# Fitting a helical minibinder to a sporulation protein

Exposed strands set a binder a double problem: their nonpolar side chains need covering, while any backbone groups buried along with them need hydrogen-bond partners to replace water. Here the strands and adjoining loops belong to a sporulation protein from Bacillota, and the binder is a 90-residue minibinder. Nothing has been tested at the bench; all structures and effects on binding are a model's predictions.

Target sequence: MTKKLSQVGQDALERLELPVNLAKGVARIELLGNREVYMDRHCGVLAYTTENIDVNGGTVVVRFYGRELRLLVMTGQELRITGVIERIELVE

Starting binder: DEEEEALEVLEEALEALERFEKKLKKVGGVDEESKFMSETVRSMFEELRKAREAIKEGGGDSEAYRREERNKLRVFLKIVKDFKKQFDEQ

Backbone model:
Amino acid sequence: MTKKLSQVGQDALERLELPVNLAKGVARIELLGNREVYMDRHCGVLAYTTENIDVNGGTVVVRFYGRELRLLVMTGQELRITGVIERIELVE
Amino acid sequence: DEEEEALEVLEEALEALERFEKKLKKVGGVDEESKFMSETVRSMFEELRKAREAIKEGGGDSEAYRREERNKLRVFLKIVKDFKKQFDEQ
Repeated sequence: MTKKLSQVGQDALERLELPVNLAKGVARIELLGNREVYMDRHCGVLAYTTENIDVNGGTVVVRFYGRELRLLVMTGQELRITGVIERIELVE
Repeated sequence: DEEEEALEVLEEALEALERFEKKLKKVGGVDEESKFMSETVRSMFEELRKAREAIKEGGGDSEAYRREERNKLRVFLKIVKDFKKQFDEQ
């Protein structure tokens, strides 16, 4: 069922320029082999080099390590990383 | 003075992103990769504007908060520079 109070709250957040998903859903991470990562509900990129990209996933920081890493897509909610991913750490 | 330097870099990055967006519009932007790049450029413009305003408004905050905001900006500028470099080389 659609919740009218929820819709009003969502509209107010958008009018105040706040990002959606302030309810802090868990970020979703998809790996396509070791060459591409898709992530939604990110809260920003914390480190960016060709060997290391750290992403704020809300409740955890996700650290990607590898070679030739680069950010292919970044929107307010989605990002894609390409390169050779060798290790992923989840840090509280 | 570090804040002023950050603002200058942001303005330069914003101009580079605007030229990049223009190039995307000229090629039509019909394939999926072009749409992703256009959406990424628009998102970067929005984040740069927010960061620019946050730096201007940060005069009353603690030094630790200001340092963290500058670090976020530095990371974001690296991402912007990487996008511009890759686009110019293709």

Residues belong to the binder unless marked as the target's. Initially, F36, T40 and S43 on helix 2 meet target V73, M74 and T75, while helix 3 lies across target V45 to Y48 and R70 to L72. Each mutant is compared with its parent, the best design so far.

## Contacts along helices 2 and 3

Is the predicted binding of M37V+Q86E stronger or weaker? Weaker, so the parent stays. M37 on helix 2 only grazes target L72, whereas Q86 on helix 3 hydrogen-bonds to target R70. Glutamate could in principle pair with that arginine, but the mutant cannot be placed reliably, leaving the cause open.

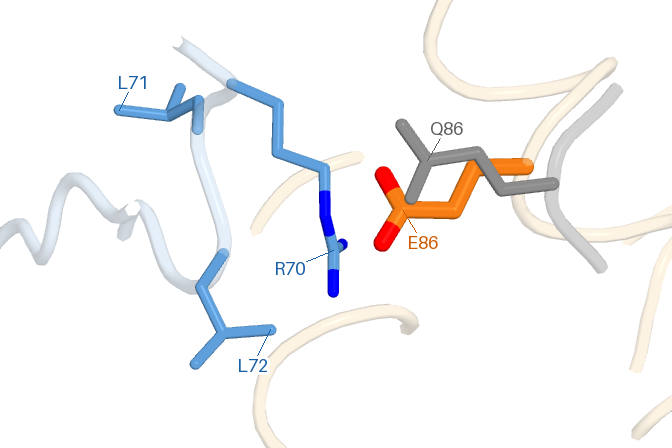
Q86E overlaid on the parent's pose near target R70, L71 and L72, with the old side chain gray, the new one orange and the target blue. Here and below, any dashes link polar atoms that lie close in one sampled model; the text counts only contacts that most of the models share.

Does M44I+Q86E make the binder less effective in the model? Yes, and it is set aside. M44 on helix 2 brushes target M74 in the parent; the mutant's contacts are uncertain. Sharing Q86E with the previous mutant casts suspicion on the glutamate, though it is never tested alone.

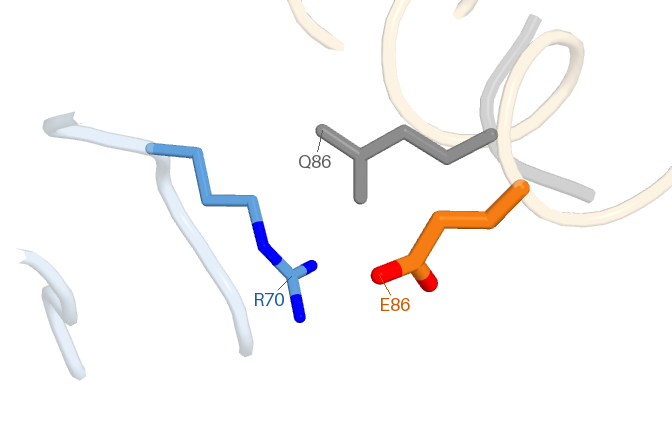
Q86E overlaid on the parent's pose beside target R70.

Would you keep T40L+I79F or drop it? Drop it; predicted binding suffers. T40 hydrogen-bonds to the backbone of target M74, and I79 on helix 3 nestles against target V45, Y48 and L71. No dependable pose emerges, perhaps because leucine lacks threonine's hydroxyl or phenylalanine crowds its neighbours.

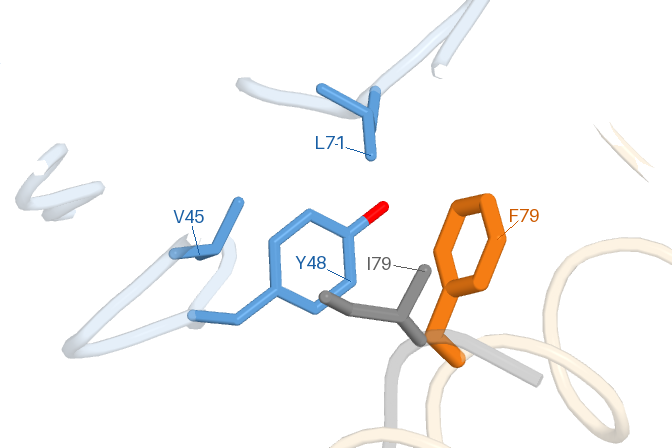
I79F overlaid on the parent's pose among target V45, Y48 and L71.

Where does F36N+S43W stand relative to the parent? Ahead in predicted binding, so it becomes the parent. N36 retains the contact with target V73. Where S43 reaches only target T75, W43 spreads over target H42, M74, T75 and G76 in a shifted pose. That wider coverage may help, although neither mutation is isolated.

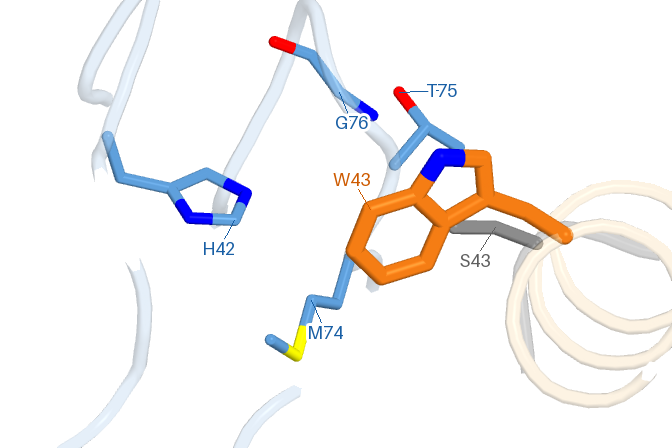
S43W with target H42, M74, T75 and G76.

## Around the target's R70 to M74 strand

If you introduce F76M+F83Y, does computed binding go down? No, it holds about steady, and the parent stays. On helix 3, M76 retains little of F76's contact with target M74. F83 rests on target L71, L72 and V73; as the pose shifts, Y83 rests on that L71 and hydrogen-bonds to the backbone of target L71 and L72. New bonds may offset lost packing.

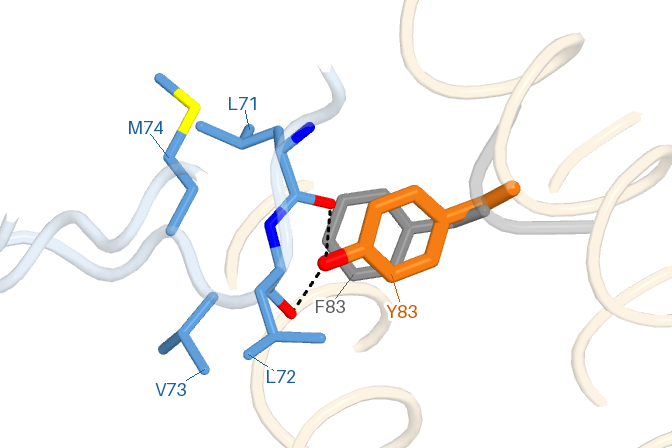
F83Y with target L71, L72, V73 and M74.

Which word fits F83R+Q86R, stronger or weaker? Weaker by far, the model predicts, so it is discarded. In this parent, Q86 touches target R70 and hydrogen-bonds to the backbone of target L71. The mutant has no clear pose; two positive charges near target R70, one replacing a nonpolar ring, are plausibly costly.

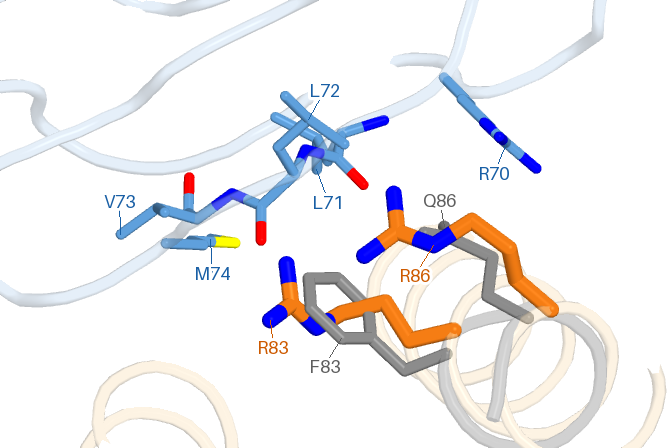
F83R+Q86R overlaid on the parent's pose along target R70 to M74.

Does T40I+F83L render the binder less effective? Yes, predicted binding falls, and the parent stays. The new contacts are unresolved. Isoleucine is branched like threonine but has no hydroxyl to offer target M74, and leucine may cover less of the strand than F83 does.

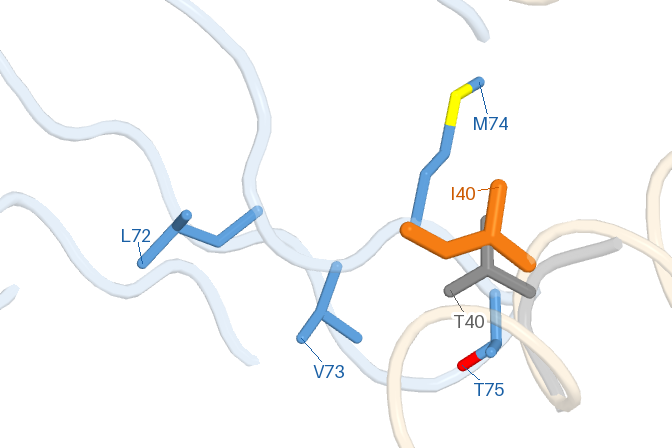
T40I overlaid on the parent's pose beside target L72 to T75.

Is E8K+F83K one to keep or drop? Drop it; modelled binding weakens, and its placement is doubtful. E8 on helix 1 has no lasting target contact, so the likelier cause is putting charged lysine where F83 covers nonpolar target residues.

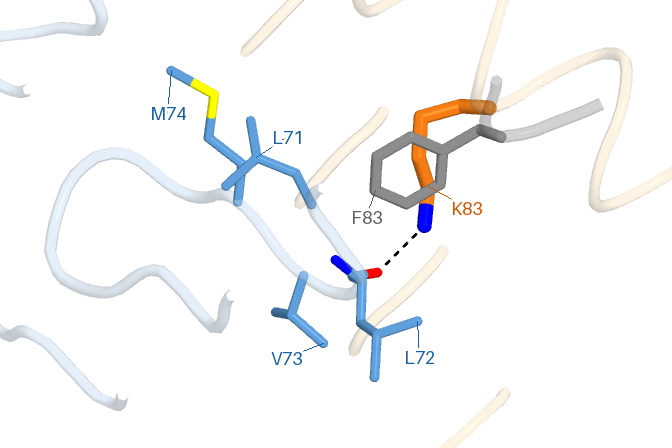
F83K with target L71 to M74.

Where does N36R+D82T fall against the parent? Far behind in predicted binding, so it is dropped. N36 lies against target V73, and D82 on helix 3 hydrogen-bonds to target Y48. Threonine may miss that bond, or arginine may sit poorly near target R80, but no trustworthy pose settles it.

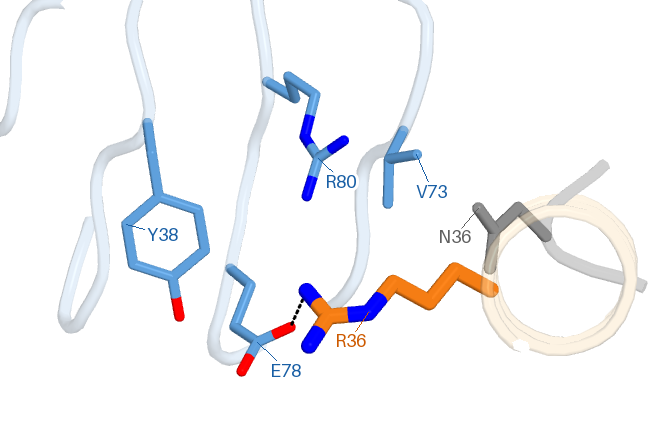
N36R with target Y38, V73, E78 and R80.

## The target's M74 patch and the helix 3 face

If you introduce E39L+M44I, does predicted binding go down? No, it goes up, giving a new parent. On helix 2, E39 leans on target T75, whereas L39 skims target V73, M74 and T75. I44 packs against target M74, which M44 merely brushes. The pose shifts and F83 loses target L72, but a more nonpolar setting for the target's methionine may outweigh that. M44I's presence here also adds to the suspicion of Q86E.

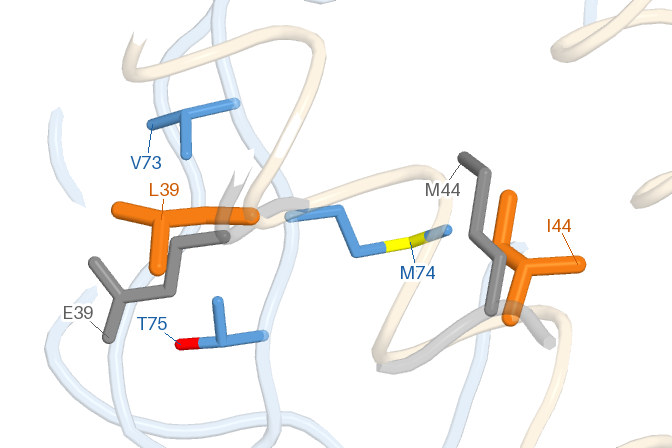
E39L+M44I with target V73, M74 and T75.

Is L39I+Q86H expected to bind more strongly or more weakly? More strongly, and both mutations carry forward. I39 settles against target V73, perhaps because its branching fits better. H86 touches target R70 without the hydrogen bond that Q86 makes to it in this parent. The pose moves again, W43 leaves target H42, and the credit cannot be divided.

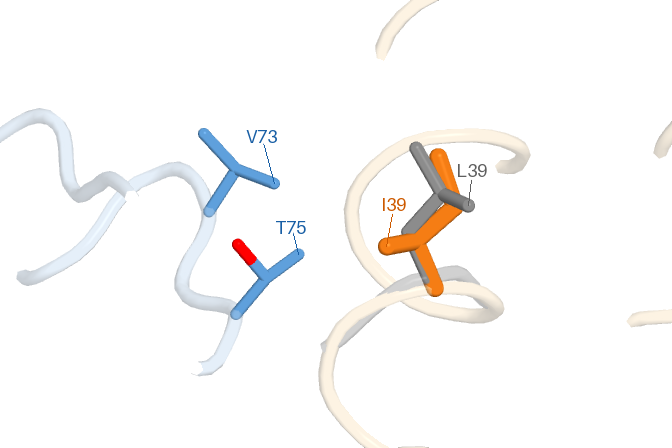
L39I with target V73 and T75.

Does K35R+L77R+F83D make the binder less effective? Yes, much less by prediction, so the parent stays. Neither K35 on helix 2 nor L77 on helix 3 consistently touches the target, while F83 covers target L71. The mutant's pose is uncertain, but a short, charged aspartate probably replaces that ring poorly.

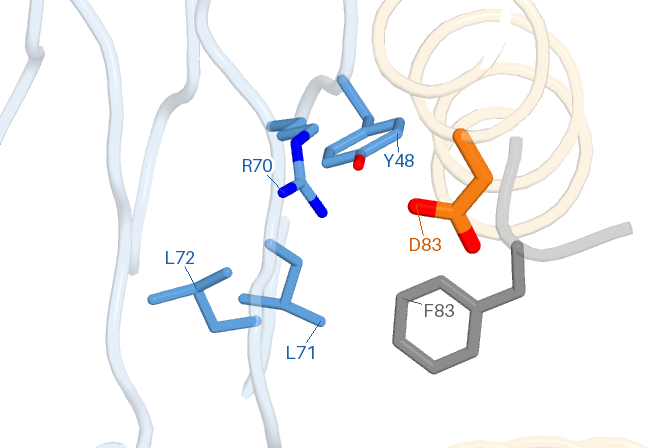
F83D overlaid on the parent's pose near target Y48, R70, L71 and L72.

Would you keep or drop V75I+F83V? Drop it; computed binding suffers badly, with no reliable pose. V75 on helix 3 fits against target V45 and L46, where isoleucine may be too large. Valine at 83 may be too short to reach target L71, despite being nonpolar.

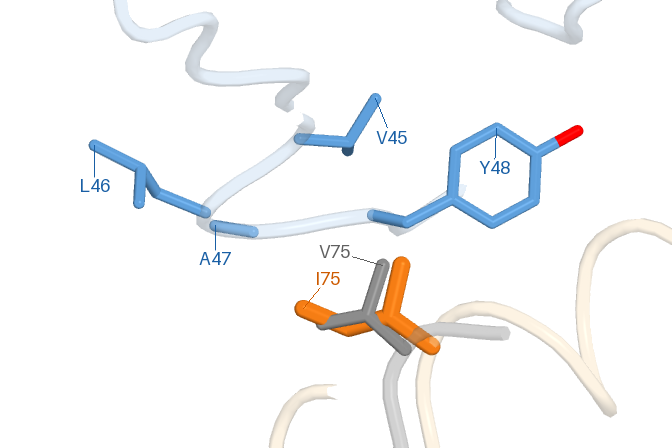
V75I with target V45, L46, A47 and Y48.

How does E46K+F83D compare with the parent? It trails far behind in predicted binding and is discarded. E46 on helix 2 makes no regular target contact. Although the mutant cannot be positioned with confidence, another large loss with F83D suggests that the contact with target L71 matters.

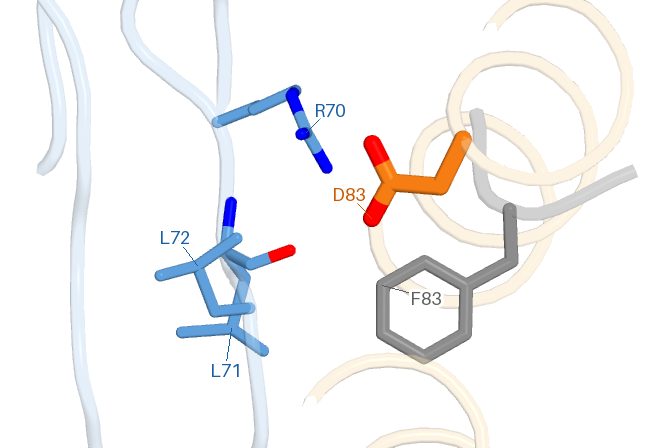
F83D overlaid on the parent's pose near target R70, L71 and L72.

## The target's T75 loop and the interface's surroundings

If you introduce W43T+K78A, does modelled binding go down? No, it rises, and this becomes the parent. W43 covers target M74, T75 and G76; T43 keeps the first two and hydrogen-bonds to the backbone of target M74. On helix 3, A78 grazes target Y48 as K78 does, and F76 loses target M74. Satisfying the backbone may be worth more than bulk, though alanine could also steady the helix.

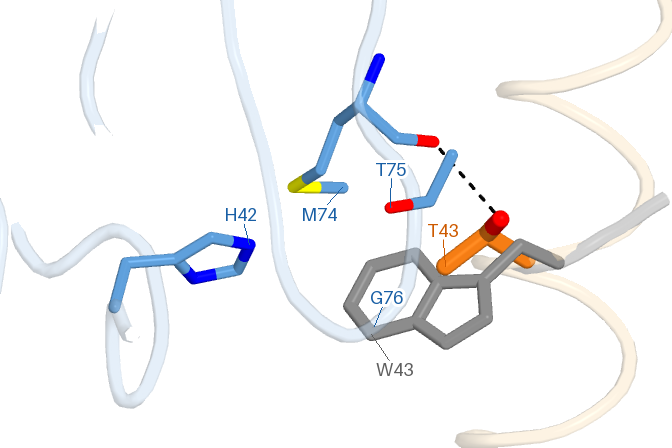
W43T with target H42, M74, T75 and G76.

Is binding stronger or weaker for E5A+V27A+G29L? Stronger, the model predicts, and the mutations are kept. None of these helix 1 positions holds a target contact before or after, so contacts do not explain the gain. An effect on the binder's own fold is possible.

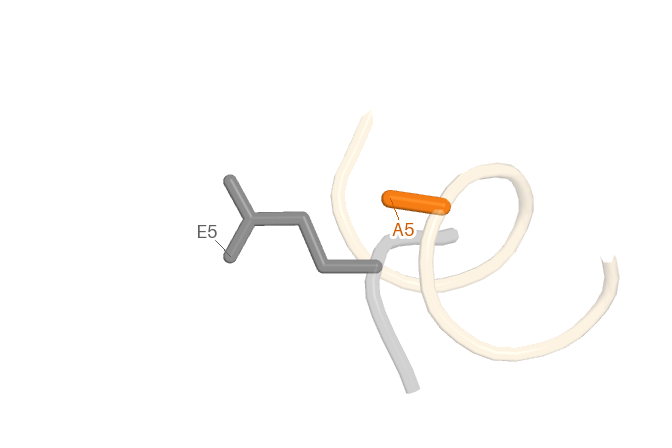
E5A, with no target residue close enough to draw.

## The whole interface

That last mutant is the best overall, with a confidently modelled interface and predicted binding far better than the start. It carries E5A+V27A+G29L+F36N+E39I+S43T+M44I+K78A+Q86H.

Final binder: DEEEAALEVLEEALEALERFEKKLKKAGLVDEESKNMSITVRTIFEELRKAREAIKEGGGDSEAYRREERNKLRVFLAIVKDFKKHFDEQ

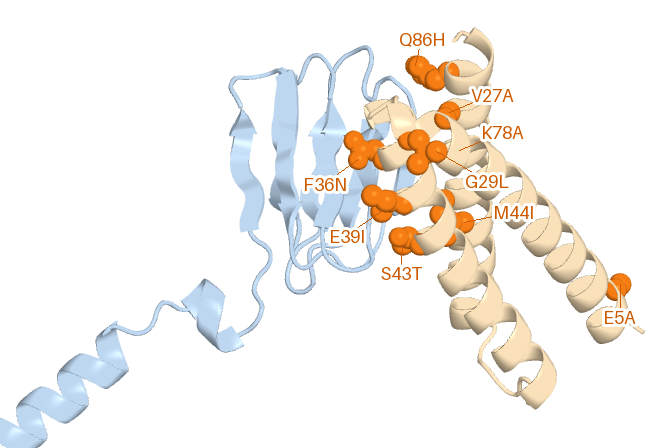
The final complex, with the target pale blue, the binder pale orange and side chains that differ from the start as orange spheres.

On helix 2, the predictions favor small hydroxyl-bearing side chains, T40 and T43, that hydrogen-bond to the backbone of target M74. Around them, branched nonpolar I39 and I44 cover target V73 and M74, and polar N36 also touches that valine. E33 forms a salt bridge with target R70.

On helix 3, they favor a nonpolar middle: V75 on target V45 and L46, I79 on target Y48 and L71, and an aromatic ring at 83 on target L71. Polar residues complete the face, with hydrogen bonds from N71 to the backbone of target L46, from D82 to target Y48 and, in the final model, from H86 to target R70.

The predictions disfavor charged or smaller aliphatic residues at 83, nonpolar replacements for T40, and glutamate or arginine at 86. Enlarging V75 or I79 and introducing N36R+D82T also accompany losses. Because every mutant combines mutations, each single-position preference remains an inference.